The surface this binder covers on PqqD, a pyrroloquinoline quinone biosynthesis protein from Pseudomonadota, is largely helical, with small hydrophobic side chains lying among polar and charged ones. The binder is a nanobody, numbered sequentially along its chain. All structures and binding effects here are computed rather than measured.

Target sequence: MIGPDARPMLAKGVRLREDRVRGGHNLLAPEHVLRVNASSAAILALCDGARGIDEIAEILASTYQGERERIAQDVRALLADLMARRLVET

Starting nanobody: QVQLQESGGGLVQAGGSLRLSCAASGTISSFVHLGWYRQAPGKERELVAGIIGGIVIIYADSVKSRFTISRDNAKNTVYLQMNSLKPEDTAVYYCAAYDSSRGRKLYWGQGTQVTVSS

Computed backbone of the complex, before any changes:
Amino acid sequence: MIGPDARPMLAKGVRLREDRVRGGHNLLAPEHVLRVNASSAAILALCDGARGIDEIAEILASTYQGERERIAQDVRALLADLMARRLVET
Amino acid sequence: QVQLQESGGGLVQAGGSLRLSCAASGTISSFVHLGWYRQAPGKERELVAGIIGGIVIIYADSVKSRFTISRDNAKNTVYLQMNSLKPEDTAVYYCAAYDSSRGRKLYWGQGTQVTVSS
């Protein structure tokens, strides 16, 4: 469970990069490449260790003019998955 | 506080181009979201293009490949290059910026009118 004070960041050696050939974004890890959709890329762009889940959701709700609590749920779900894959740390 | 001022709007024929500029007070490298929105009469404001976290660029499907968002940190300015304009692009275009270092607020410009005639 991700605590309220967590400040998520990409794990060491993991990078978010635009795919200029196919469009979209990839999460590049030492052992593999994971393609991510637009909403996931937006979340991960804000995962730099500088802000918590609440602020990430606030920024995305402002950007997409969406419901903050629903976006927070989506952020937590994505980050839980990527933490299990050791692609995101807190 | 942050102030945003759009410019570059106007009347253009379909197929034409415009470049919108948004001058920001302060350094735009500190903004976590820089974006362009538009609102046509009778419609809700919609996201057109954005730069998220300084590295992820997003576009609305309706403008993809025709519009390009960019920024110039030295001039504190974000741009929207609009090519192959269509009458349905007619709207007031707004610049927006989110600054987590200055009170976690989303700041809006006053808007610039773009009118595309057929």

The nanobody's CDR2 covers the target's A41, A42, A45 and L46, while CDR1 meets target I59 and T63. CDR3 reaches the target's acidic D54, E55 and E58, and the framework lies along target T63 to Q65. Each design mutates the baseline, the best nanobody so far.

## Design 1: I55L and L106R

I55 in CDR2 rests on the target's A45, and L106 in CDR3 on its S62. In the I55L/L106R variant, predicted binding is about as strong as in the baseline, which stays. L55 also reaches target L16 and R106 hydrogen-bonds to target S62, but the binder's Y98 loses its hydrogen bond to target E58. Gains and losses may cancel.

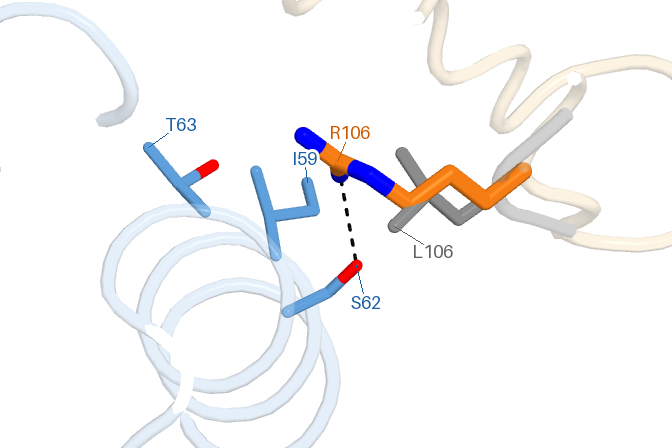
L106R beside target I59, S62 and T63, with the old side chain gray, the new one orange and target residues blue. Only one of the repeated predictions is pictured each time, with dashes for its possible hydrogen bonds; a bond that most other predictions lack is treated as absent in the text.

## Design 2: V32P

V32 in CDR1 lies against the target's I59. The binder with V32P is expected to bind more avidly than the baseline, and replaces it. Proline keeps that contact, while the binder's I52 gains target L60 and Y64, and its S100 hydrogen-bonds to target E55. Proline restricts backbone motion, so it may settle CDR1 in a shape that helps neighboring loops fit.

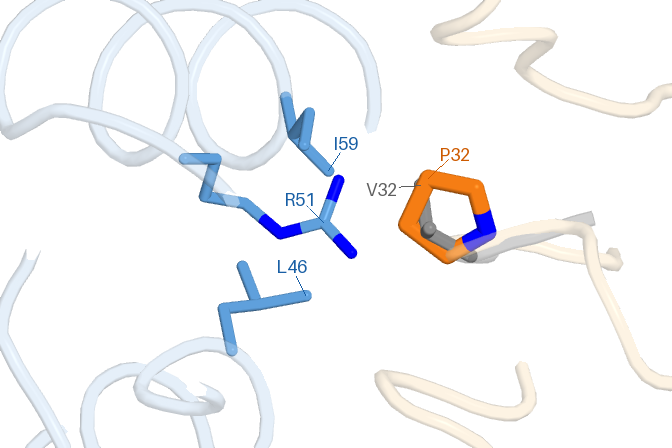
V32P with target L46, R51 and I59.

## Design 3: G53H and S100E

G53 in CDR2 only grazes the target's A45 and L46, and S100 in CDR3 hydrogen-bonds to its R51 and E55. After G53H and S100E, the binder shows a predicted loss in affinity, so neither is kept. H53 hydrogen-bonds to the target's A45 backbone and E100 forms a salt bridge with target R51, but binder Y98 lets go of target E58. Placing glutamate near the target's acidic E55 may offset the new bonds.

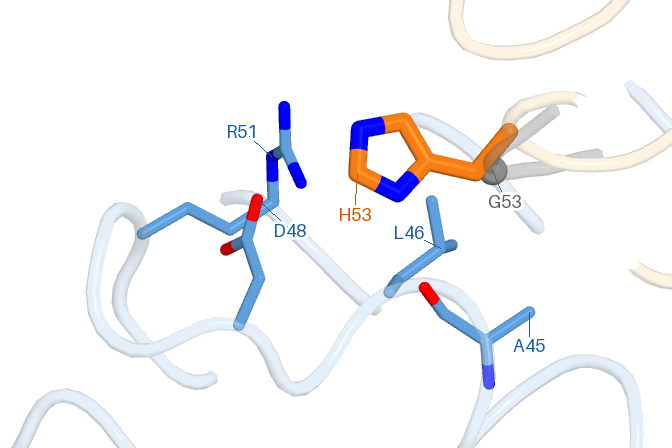
G53H with target A45, L46, D48 and R51.

## Design 4: I52A and I55P

In CDR2, I52 nestles among the target's A42, L46, L60 and Y64, and I55 touches its A45. Carrying I52A and I55P, the binder is predicted to underperform the baseline by a wide margin, and is dropped. No reliable bound arrangement emerges. Alanine may leave a hydrophobic gap, or proline may distort the loop.

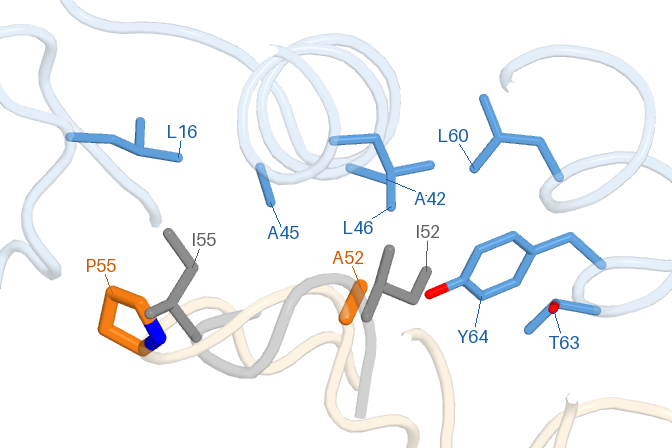
I52A and I55P with target A42, A45, L46, L60 and Y64.

## Design 5: G53N and L106R

G53 skims the target's A45 and L46, while L106 leans on its S62. In the G53N/L106R variant, computed binding is stronger, making this the new baseline. N53 touches target L46 and hydrogen-bonds to target D48 and the A45 backbone; R106 hydrogen-bonds to target S62 and T63. Asparagine's compact amide seems suited to this polar edge. L106R brought no net gain alongside I55L, which hints that N53 matters, although neither is tested alone.

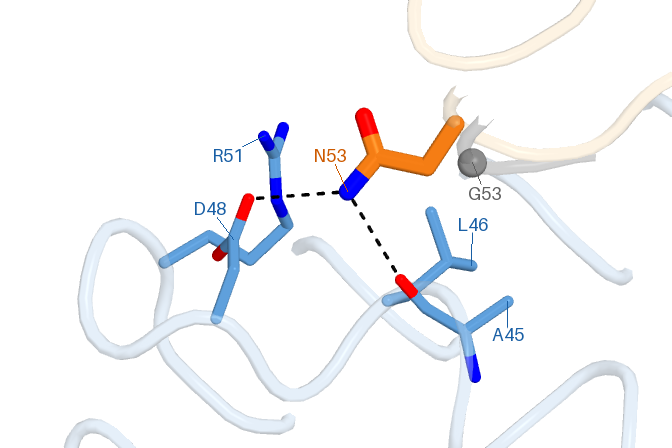
G53N with target A45, L46, D48 and R51.

## Design 6: H33L and I57N

H33 in CDR1 contacts the target's T63, and I57 in CDR2 brushes its H25. The binder with H33L and I57N is expected to bind less avidly than the baseline, which stands. L33 still meets target T63, but N57 finds no lasting partner and binder R106 loses its hydrogen bond to T63. Leucine may fit there less well than a flat ring, though I57N could be responsible instead.

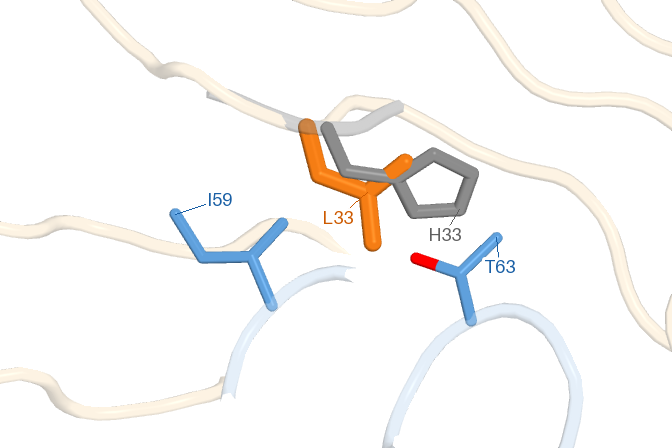
H33L with target I59 and T63.

## Design 7: P32R and R104Y

P32 sits against the target's I59, and R104 in CDR3 forms salt bridges with its E55 and E58. After P32R and R104Y, predicted affinity falls below the baseline, and both are discarded. R32 makes no stable contact, Y104 touches the glutamates without pairing charges, and binder Y98 leaves target E58. Losing proline's restraint and its contact with target I59 is one plausible cause.

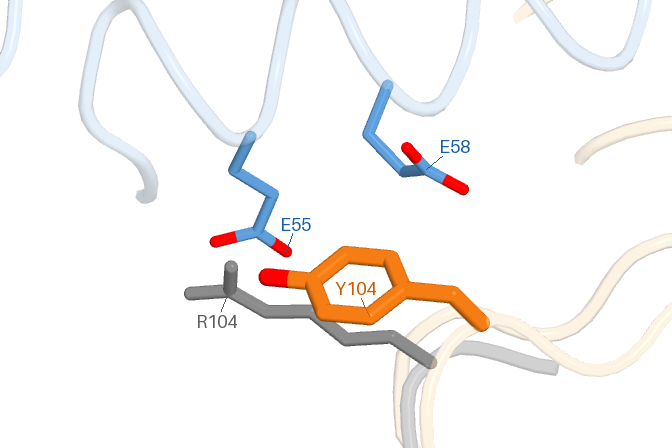
R104Y with target E55 and E58.

## Design 8: S101G

S101 in CDR3 has no persistent contact with the target. With S101G, the binder roughly matches the baseline in modelled binding, so serine stays. Glycine makes no lasting contact either, suggesting that this side chain contributes little.

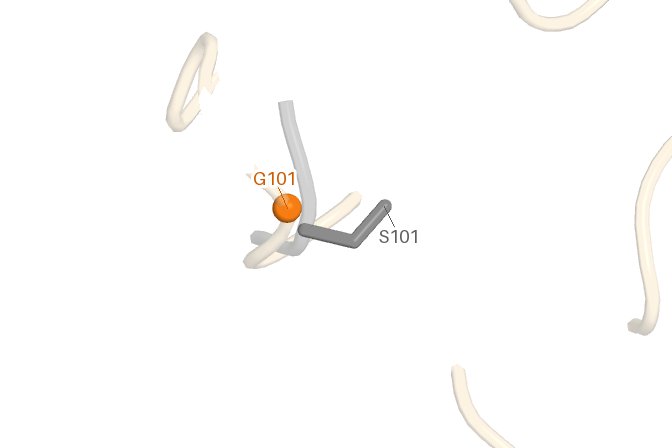
S101G, with no target residue close enough to be drawn.

## Design 9: P32L and N53S

P32 touches the target's I59, while N53 contacts its L46 and hydrogen-bonds to its D48 and A45 backbone. In the P32L/N53S variant, predicted binding is far weaker, and the baseline holds. L32 reaches target R51 as well as I59. S53 keeps the backbone bond but loses target D48 and L46. Serine is probably too short to span this site, and leucine lacks proline's rigidity; either could matter.

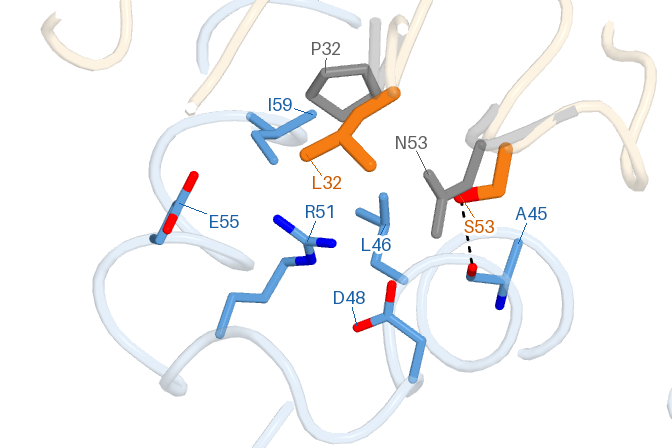
N53S and P32L with target A45, L46, D48, R51 and I59.

## Design 10: V56I and Y98L

V56 in CDR2 fits among the target's L16, H25, A41 and A45. Y98 in CDR3 lies along target E58, I59 and S62, hydrogen-bonding to E58. The binder with V56I and Y98L is expected to bind much less avidly, and is set aside. I56 keeps valine's partners, whereas L98 retains only target I59. This suggests a cost to removing tyrosine's ring and hydroxyl, although isoleucine might also crowd its site.

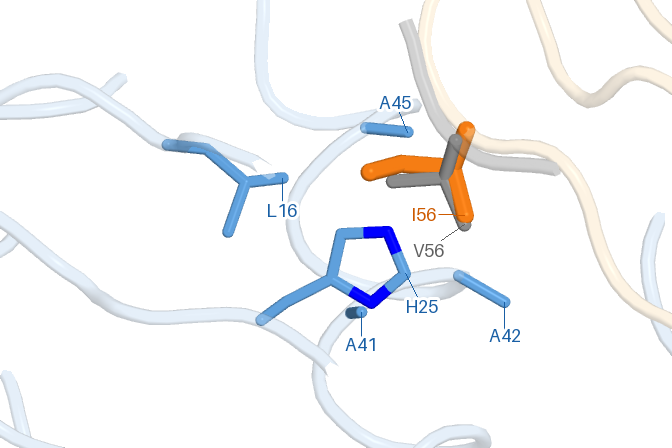
V56I with target L16, H25, A41 and A45.

## Design 11: N53M and Y98T

N53 hydrogen-bonds to the target's D48 and A45 backbone, and Y98 to its E58. After N53M and Y98T, the binder shows a large predicted loss in affinity, leaving the baseline unchanged. Its placement on the target is uncertain. Methionine cannot reproduce the amide's bonds and threonine lacks tyrosine's reach, so both anchors may be gone.

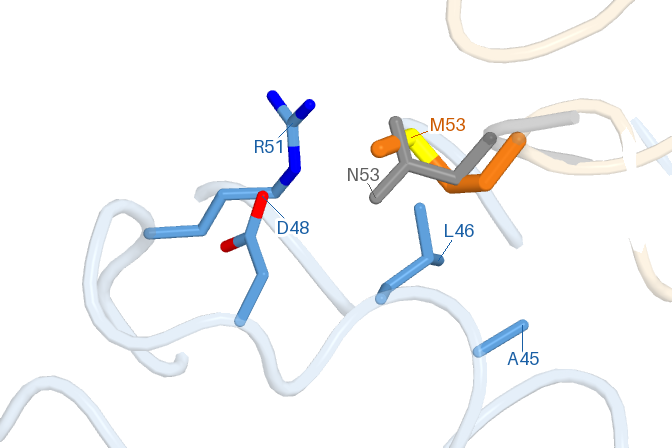
N53M with target A45, L46, D48 and R51.

## Design 12: V56W and R106G

V56 occupies the patch around the target's H25, A41 and A45, and R106 hydrogen-bonds to target S62 and T63. Carrying V56W and R106G, the binder is predicted to fall far short of the baseline, and is dropped. The complex cannot be modelled with confidence. Tryptophan is probably too bulky for valine's place, while glycine removes the arginine side chain altogether.

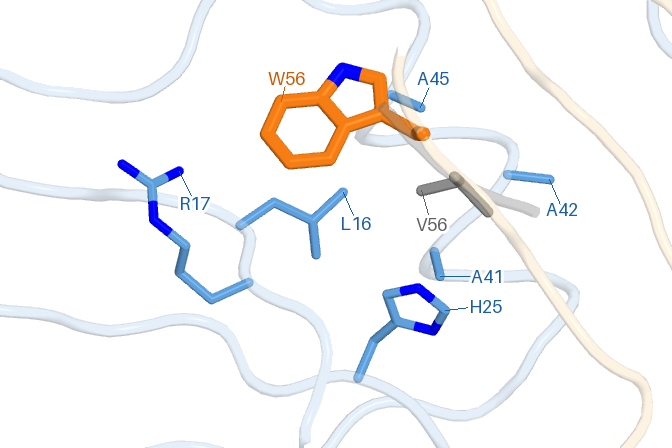
V56W with target L16, H25, A41 and A45.

## Design 13: H33F and R104V

H33 rests against the target's T63, and R104 pairs with its E55 and E58. In the H33F/R104V variant, predicted binding is stronger, and it becomes the baseline. F33 keeps target T63, and V104 lies against target E58 and I59. Binder R106 now forms the salt bridge to target E58, while binder Y37 and Y98 hydrogen-bond to the target's S62 backbone.

The salt bridges from position 104 thus appear dispensable. A smaller residue there may let CDR3 reseat, and phenylalanine may better suit the methyl group of target T63, but their contributions cannot be separated.

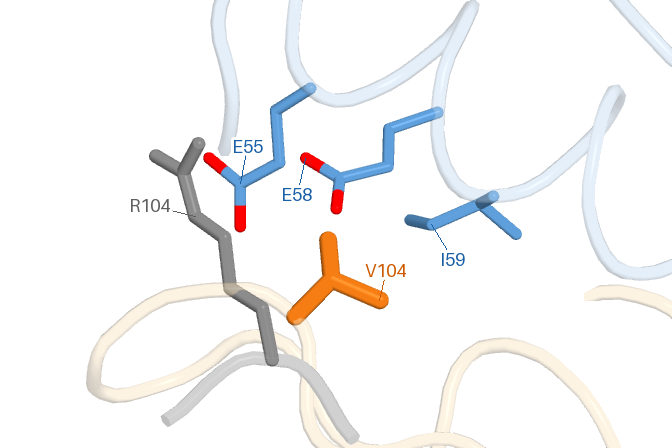
R104V with target E55, E58 and I59.

## Design 14: F33T and V56N

F33 covers the target's T63, and V56 contacts its H25, A41 and A45. The binder with F33T and V56N is expected to bind far less avidly than the baseline, which remains. T33 hydrogen-bonds to target T63 and N56 to target H25, but the bonds to the target's S62 backbone vanish. Polar groups pay to shed water, and these new bonds probably cannot replace nonpolar packing.

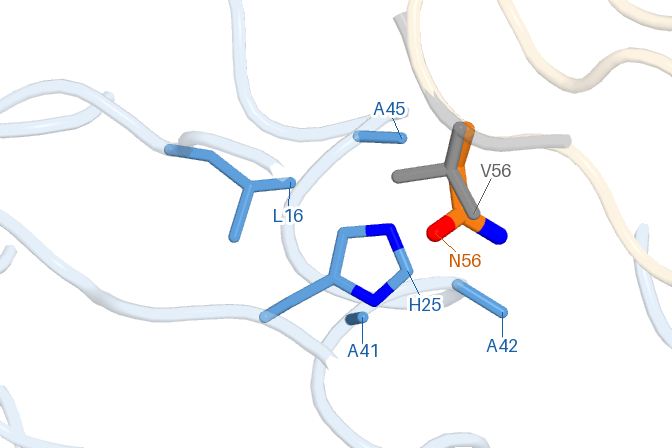
V56N with target H25, A41 and A45.

## Design 15: I52L and I55V

I52 touches the target's A42, A45 and L46, and I55 its A45. After I52L and I55V, predicted affinity is about level with the baseline, so both isoleucines stay. L52 keeps target A42 and trades the others for L60, while V55 holds target A45. These positions seem to accept similar aliphatic side chains.

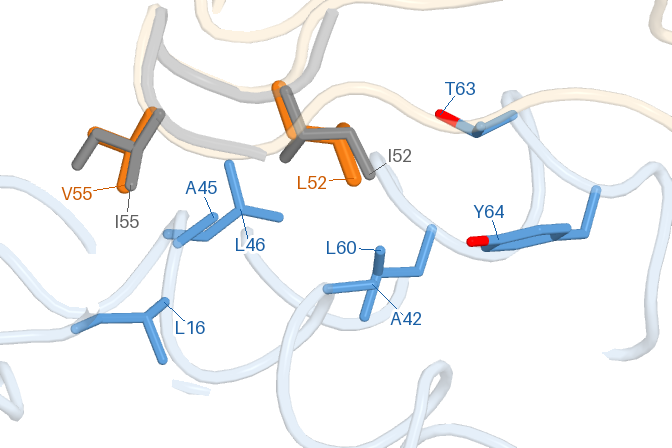
I52L and I55V with target A42, A45, L46 and L60.

## Design 16: P32W and S100Y

P32 meets the target's I59, and S100 hydrogen-bonds to its R51. With P32W and S100Y, the binder greatly underperforms the baseline in modelled binding, and is discarded. W32 leaves target I59 for L46 and R51, Y100 only brushes target R51, and binder N53 loses target L46. The large rings likely crowd this corner and displace CDR2.

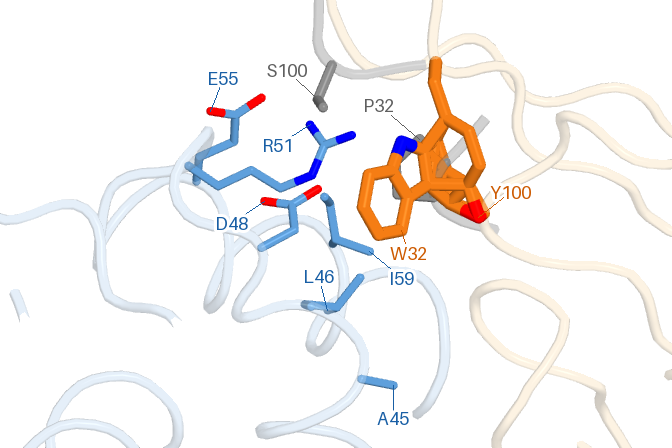
P32W and S100Y with target L46, R51, E55 and I59.

## Design 17: N53P and R106H

N53 hydrogen-bonds to the target's D48 and A45 backbone, while R106 engages its E58 and S62. In the N53P/R106H variant, predicted binding is much weaker, so the baseline stands. No dependable binding geometry is found. Proline cannot donate hydrogen bonds, and histidine is shorter than arginine and mostly uncharged, so both polar attachments may fail.

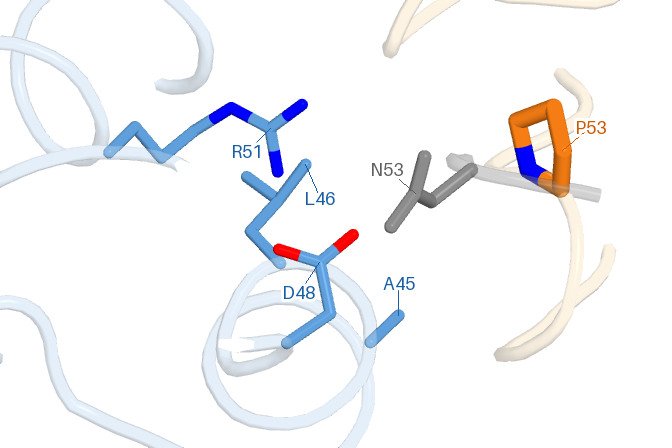
N53P laid onto the earlier design's pose, with target A45, L46, D48 and R51.

## Design 18: F33Y

F33 lies against the target's T63. The binder with F33Y is expected to bind less avidly than the baseline, so phenylalanine stays. Y33 keeps that contact, but its hydroxyl gains no bond to the target, and binder R106 loses its salt bridge to target E58. The added polar group may disturb the nearby packing.

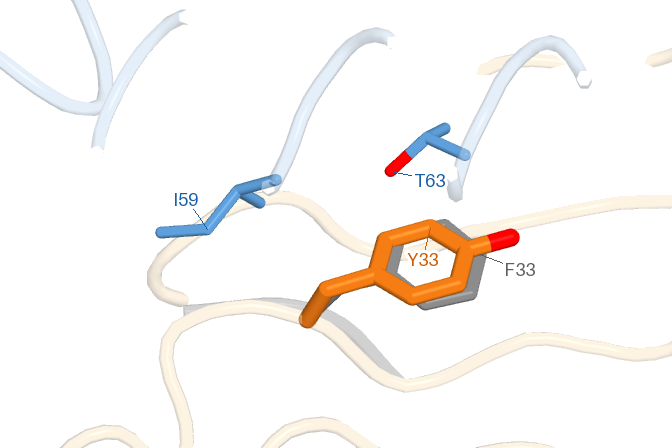
F33Y with target I59 and T63.

## What this target favors

The best nanobody is design 13, which carries V32P, H33F, G53N, R104V and L106R and is predicted to bind far better than the starting one.

Final nanobody: QVQLQESGGGLVQAGGSLRLSCAASGTISSFPFLGWYRQAPGKERELVAGIINGIVIIYADSVKSRFTISRDNAKNTVYLQMNSLKPEDTAVYYCAAYDSSRGVKRYWGQGTQVTVSS

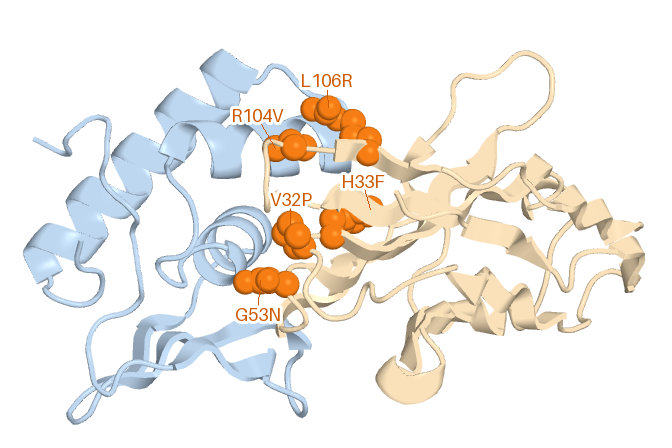
The final complex, with the target pale blue, the binder pale orange and side chains that differ from the start as orange spheres.

The predictions favor medium-sized aliphatic residues at binder positions 52 and 55, and valine at 56, over the target patch around A41, A42, A45 and L46. At its edge, asparagine at binder position 53 links target D48 and the A45 backbone. Along the target's E58 to T63 stretch, they favor proline at binder position 32, phenylalanine at 33, tyrosine at 98, valine at 104 and arginine at 106. The binder's small S100 suits target R51, and its unmutated Y37, R45, L47 and I58 hold target S62 to Q65.

The predictions disfavor a hydroxyl on the binder's ring at 33. Less certainly, since these mutations come in pairs, they disfavor large side chains at 32 and 100, bulky or polar ones at 56, proline in CDR2, and the removal of N53 or Y98. New hydrogen bonds do not ensure a predicted gain, especially where they replace hydrophobic packing.